Antibody mutations against an MPN domain protein

The binder covers a largely hydrophobic patch of helix and neighbouring loops, bordered by charged side chains, on an MPN domain-containing protein from an unclassified Chloroflexota bacterium. All structures and binding outcomes here are computed predictions, and none has been measured in an assay.

Target sequence: MGKLIIPIDIATKVLGYVKEKFPEESCGLLAGFDNKVTIEIPITNQLHSPIKYFMDPMELFKALEKIETLKLDLLGIFHSHPKGPPRPSETDIKEFLYPEVATIICYPESNNWKMKAFLIEHDCYTEMELVIG

Starting antibody Fv: VH: QVQLVQSGAEVRKPGASTKVSCKASGYTFTYYIIHWVRQAPGQGLEWMGIIAPGDAKATYAQKLQGRVTMTRDTSTSTVYMELSSLRSEDTAVYYCARIDLGMMISPPDNMYWGQGTLVTVSS VL: QSVLTQPSSVSGTPGQRVTISCSGSSSDRGIALVNWYQQLPGTAPKLLIYGTKPGESGVPDRFSGSKSGTSASLAISGLQSEDEADYYCAAMDLRPFIHVFGGGTKLTVL

Predicted starting complex, target first:
């Protein structure tokens, strides 16, 4: 129920990454402490698809191991919607299994890239307060 | 279509070692983690560890640290679990399993178990 | 390492609703997806519940899972004789990355 805090330099890196991968969906992890993100970990979308993502399983395993070694918490899972909409898809809602972890959707708007945060639970979602800065 | 086929049952004496194989098919072997789980007669499931076949990195349950080694052969798409210094309490059915992480598009109803390998340790 | 605690046994009569609890001793820093497995005698475990959703296709709607903090519960409504089995909760603990099983619960249908 809280908010998620993403420093501007991390948000800029994530949005730069998802823009670079356009028109593919891209994905990755956000980790940190006390609702504040301290590191982004991009993960290859093995499908190389503009409408679906599947994180490379070995990269995902190593990313989770890195988060543990750094003694951080997994705070968010990000992916992009290159053609929108700026909300979780039906597939995102049905497939998501970590209700305590935020879902961050990166999307294009007026030649810029933006992000929104959501909590997905019980086959529905709610928008979460996202503070960049 | 995904299959994990394990080596056959074994009988070992205390102090010996056992090496159980698990041959994977129906998917890209190096893309998925393999878990090893055992179950002693009349007991619950016990997680033993994992191996990442891509780089052969393994992580073991603390209780088994020092006695278990997990390896793989990418040319045969096979993982191995070796348990040394066997004791009678190591008598169990040993399973390999592919357990997918839930951060992907597909839910891990793609959890695939080998048929199990009974290892009996008797004097 | 996380520890998952289940009752050793639970019983019920046909048609009854029963629940099986699963409580963790894991740290506040871990995020755990809790799954439920059904194991019939002489077989490998079958994934019943994946988080709060059905694990495999064909799992009857009368099986449901719930989670609150570090505790989880499997509910079986309309209990049937074929539900007599061992039930395990399991967590994928993301810190450290391990897969932990509870001690198991024997369900007896009276």

Binder residues are marked VH or VL and numbered sequentially along each chain; unmarked residues belong to the target. The baseline is the best design so far, beginning with the starting Fv.

1. What would you expect from I to R at VL position 31, in CDR-L1? Expect stronger binding, probably. The isoleucine rests against L74 and V101, whereas the arginine only grazes L97, Y98 and P99. Nearby, VL L33 gains a backbone hydrogen bond with L97 and contact with P99. Arginine's own contacts do not explain the gain, which may come from the loop settling differently. This design becomes the baseline.

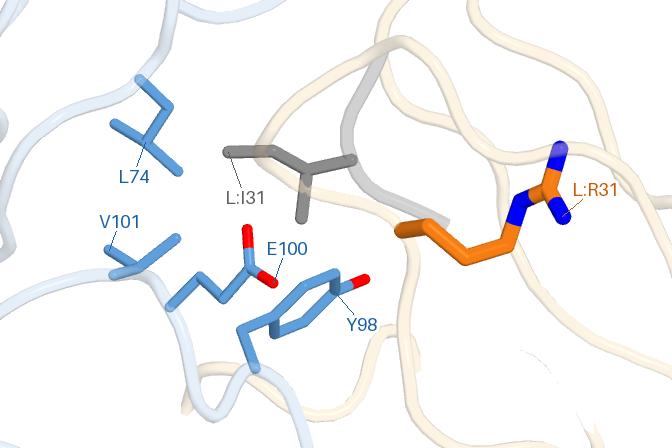
I to R at VL position 31, with the old side chain gray, the new one orange and target residues L74, Y98, E100 and V101 blue. In every panel, a dashed line is a polar contact in that particular model; the description keeps to bonds found in a majority of the models.

2. Would M to Q at VH position 104, in CDR-H3, bind better or worse than the baseline? Better, by prediction. Methionine touches F54, M55 and L60. Glutamine lies along Y53, F54 and M55 and adds a hydrogen bond to the M55 backbone. An amide of similar length probably suits this site because it keeps much of the packing while satisfying a backbone polar group. The mutation is kept.

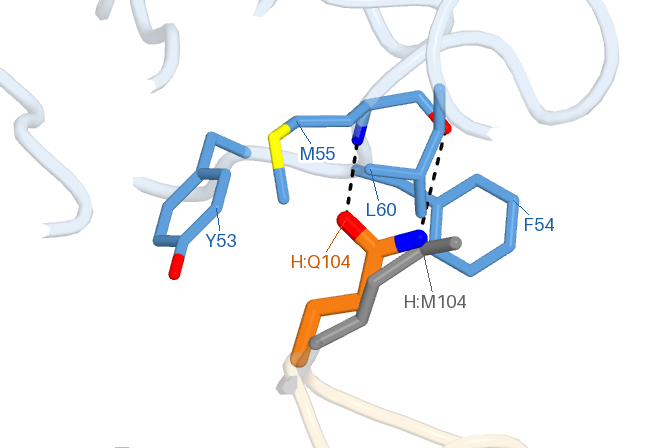
M to Q at VH position 104, beside target Y53, F54, M55 and L60.

3. Does L to F at VL position 94, in CDR-L3, gain or lose affinity? It loses predicted affinity. Leucine contacts Y98, and phenylalanine reaches L64 as well. However, VL A32 leaves Y98, and VL L33 loses both its backbone bond with L97 and its contact with P99. The bulkier ring seems to displace CDR-L1, costing more than it adds. Leucine stays.

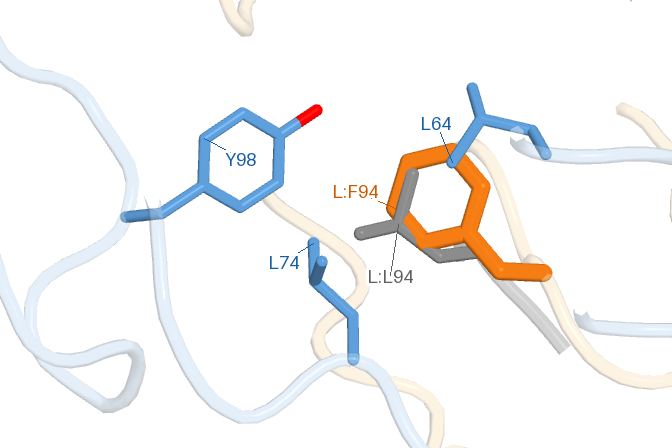
L to F at VL position 94, beside target L64, L74 and Y98.

4. If we introduce I to F at VH position 33 (CDR-H1) together with L to T at VL position 33 (CDR-L1), does binding go down? No, predicted binding goes up. The phenylalanine keeps isoleucine's contact with F61 and extends to P57, a good match for a flat ring. The threonine gives up P99 but retains the backbone pairing with L97 and adds another hydrogen bond to that backbone. Either mutation could be responsible, and both are carried forward.

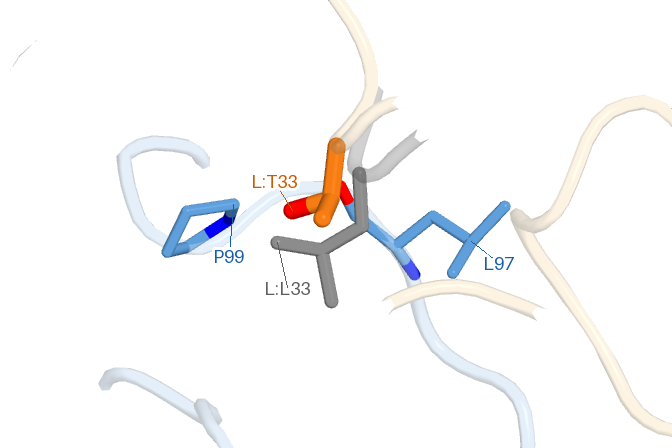
L to T at VL position 33, beside target L97 and P99.

5. What should follow from P to D at VL position 96, in CDR-L3? Weaker binding is likely. Proline hardly meets E68, while aspartate places a negative charge close to it. The neighbours VL R95 and VL F97 also lose hydrogen bonds to L72 and E68, respectively. Charge repulsion is a plausible cause, perhaps compounded by losing proline's rigidity. The baseline stands.

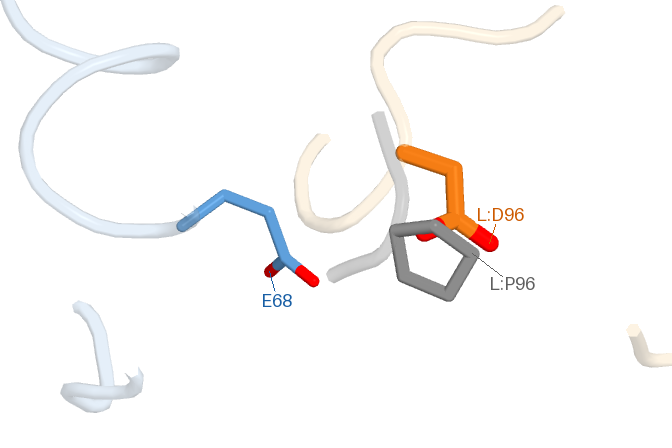
P to D at VL position 96, beside target E68.

6. Would T to D at VL position 52, in CDR-L2, bind better or worse? Neither; the prediction is about the same. Both side chains sit against H122 and hydrogen-bond to it. Either small polar residue apparently serves, and the added charge brings no evident benefit. Threonine is retained.

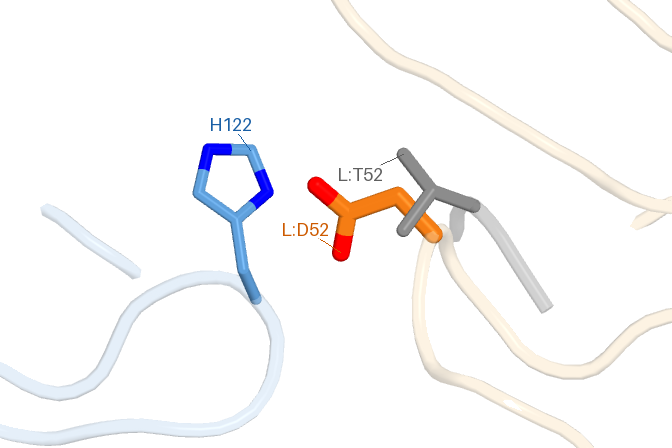
T to D at VL position 52, beside target H122.

7. Is affinity gained or lost with L to V at VH position 101 (CDR-H3) plus T to L at VL position 33? It is predicted to be lost. Valine preserves the bond that the backbone of VH L101 makes to Y98. The restored VL leucine recovers P99 but lacks threonine's additional hydrogen bond to the L97 backbone. That fits a useful role for the threonine hydroxyl, although the shorter VH side chain could also be to blame. Neither mutation is kept.

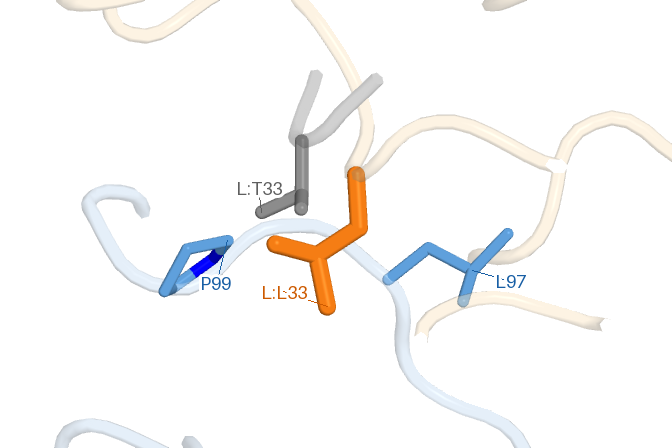
T to L at VL position 33, beside target L97 and P99.

8. If we make M to G at VH position 103, in CDR-H3, does binding drop? Yes, predicted binding drops sharply. Methionine reaches among L60, L64, I77 and Y98, and glycine replaces all of this with only a backbone bond to M55. VH G102 and VH Q104 also lose hydrogen bonds to L97 and M55, respectively. The long, flexible, hydrophobic side chain appears to anchor the whole loop, and it stays.

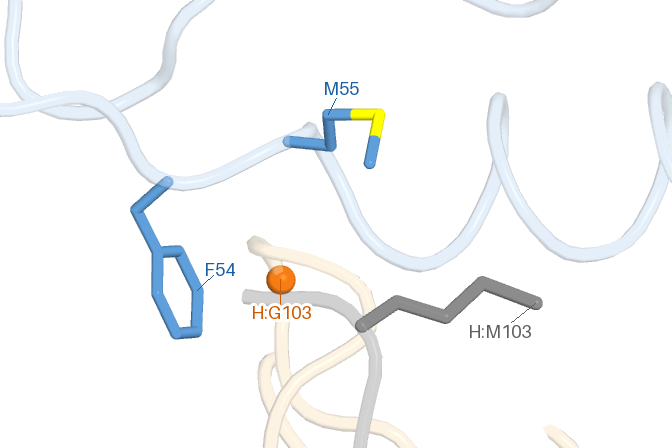
M to G at VH position 103, with the old binder laid onto the new pose, beside target F54 and M55.

9. What would you expect from F to Y at VL position 97, in CDR-L3? Expect much weaker binding. Phenylalanine lies against F61 and L64, with its backbone hydrogen-bonded to E68. Tyrosine keeps only L64, and VH M103 loses its own contact with that residue. The added hydroxyl probably finds neither room nor a polar partner on this hydrophobic helix face. The baseline is unchanged.

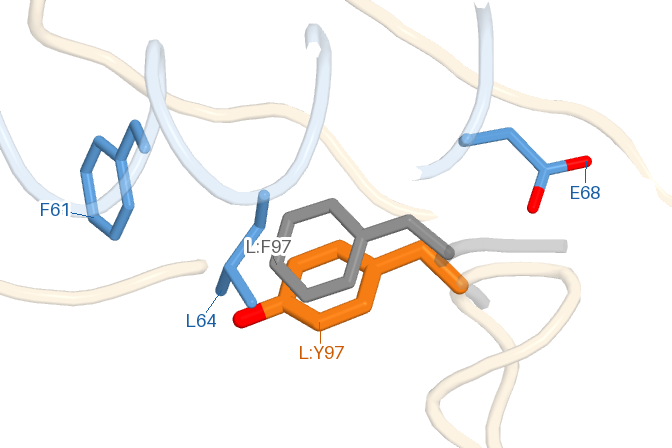
F to Y at VL position 97, beside target F61, L64 and E68.

10. Would F to M at VH position 33 bind better or worse than the baseline? Worse, in the model. Methionine still touches F61 but loses P57, and the salt bridge from VH D55 to K62 disappears. Like the original isoleucine, it covers less of the helix than the ring does, suggesting that hydrophobic character alone is not enough here. Phenylalanine stays.

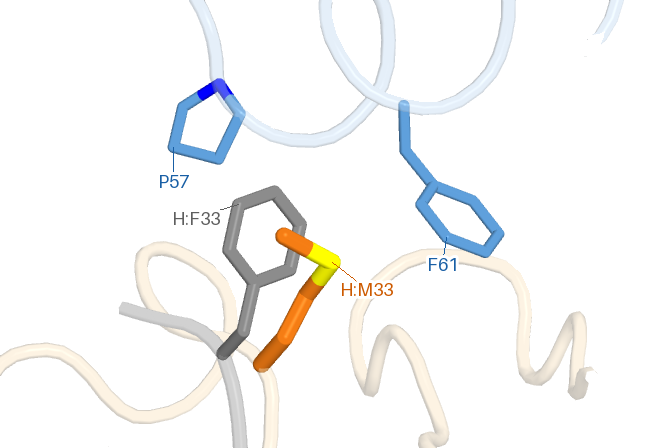
F to M at VH position 33, beside target P57 and F61.

11. Does A to V at VH position 52, in CDR-H2, gain or lose affinity? It gains predicted affinity. Alanine touches only F61, while valine spans P57, M58 and F61. Its extra methyl groups probably fill spare room against the helix. The salt bridge from VH D55 to K62 is lost here too, so that bridge seems dispensable. This design becomes the baseline.

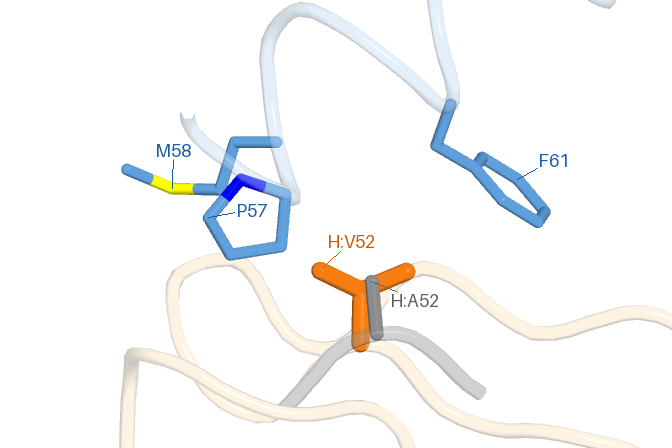
A to V at VH position 52, beside target P57, M58 and F61.

12. If we introduce G to V at VH position 102, in CDR-H3, does binding go down? Yes, the computed drop is large. Glycine forms a backbone-to-backbone hydrogen bond with L97; valine loses it and merely brushes Y98. A branched side chain may block the close approach, or disfavor a backbone shape that glycine adopts easily. Glycine is retained.

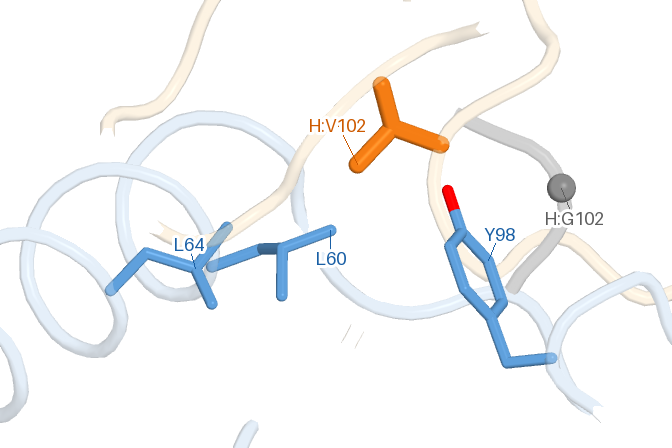
G to V at VH position 102, with the old binder laid onto the new pose, beside target L60, L64 and Y98.

13. What should follow from Y to D at VH position 31, in CDR-H1? Expect roughly unchanged binding. Tyrosine leans against Q46, and aspartate hydrogen-bonds to it instead. The glutamine amide accepts either kind of contact, so the trade seems even. Tyrosine stays.

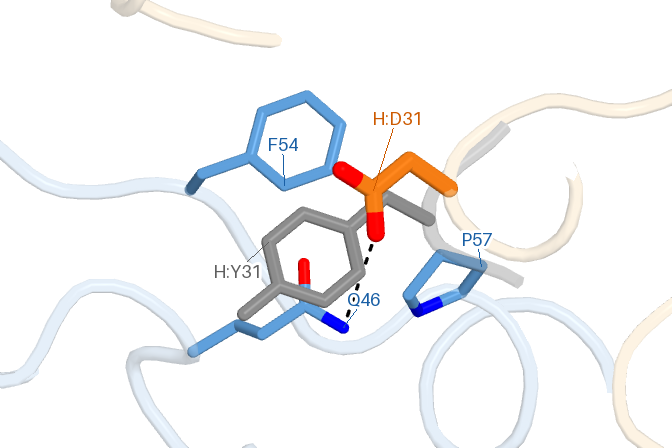
Y to D at VH position 31, beside target Q46, F54 and P57.

14. Would Y to S at VH position 31 bind better or worse? Neither; predicted binding holds steady. Serine also replaces the ring's contact with a hydrogen bond to Q46. With aromatic, acidic and small polar residues performing alike, this position probably contributes little through its side chain. The baseline stands.

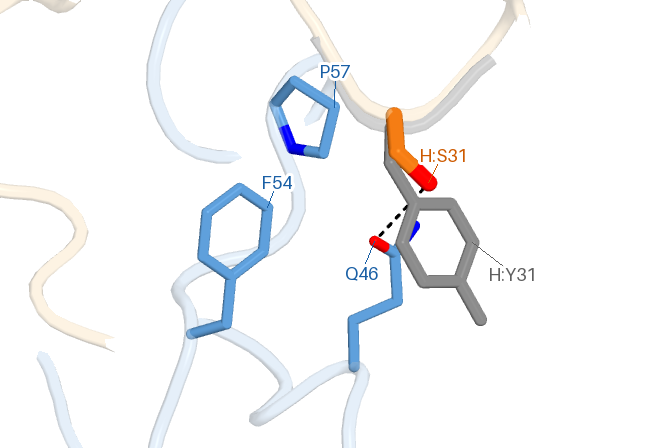
Y to S at VH position 31, beside target Q46, F54 and P57.

The best design overall is design 11, which is predicted to bind far better than the starting Fv and has a confidently modelled interface. In VH it carries I to F at position 33, A to V at position 52 and M to Q at position 104. In VL it carries I to R at position 31 and L to T at position 33.

Final Fv: VH: QVQLVQSGAEVRKPGASTKVSCKASGYTFTYYFIHWVRQAPGQGLEWMGIIVPGDAKATYAQKLQGRVTMTRDTSTSTVYMELSSLRSEDTAVYYCARIDLGMQISPPDNMYWGQGTLVTVSS VL: QSVLTQPSSVSGTPGQRVTISCSGSSSDRGRATVNWYQQLPGTAPKLLIYGTKPGESGVPDRFSGSKSGTSASLAISGLQSEDEADYYCAAMDLRPFIHVFGGGTKLTVL

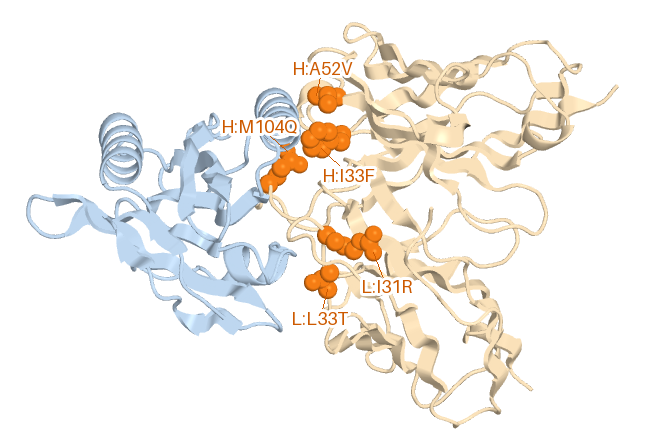
The final complex, with the target pale blue, the binder pale orange and side chains that differ from the start as orange spheres.

For this target, the predictions favor closely fitted hydrophobic side chains at the centre. VH position 103 needs a long one, such as methionine, among L60, I77 and Y98. The helix face from P57 to L64 suits phenylalanine at VH position 33 and VL position 97, valine at VH position 52 and leucine at VL position 94.

Along the target's loops, they favor hydrogen bonds to the backbone: glutamine at VH position 104 for M55, glycine at VH position 102 for L97 and, less certainly, threonine at VL position 33, also for L97. Arginine is preferred to isoleucine at VL position 31 for unclear reasons, while VH position 31 and VL position 52 tolerate the substitutions tried.

Above all, the predictions argue against removing the side chain at VH position 103, adding bulk at VH position 102 or adding a hydroxyl to the ring at VL position 97. They also disfavor an aromatic ring at VL position 94 and an acidic residue at VL position 96, next to E68.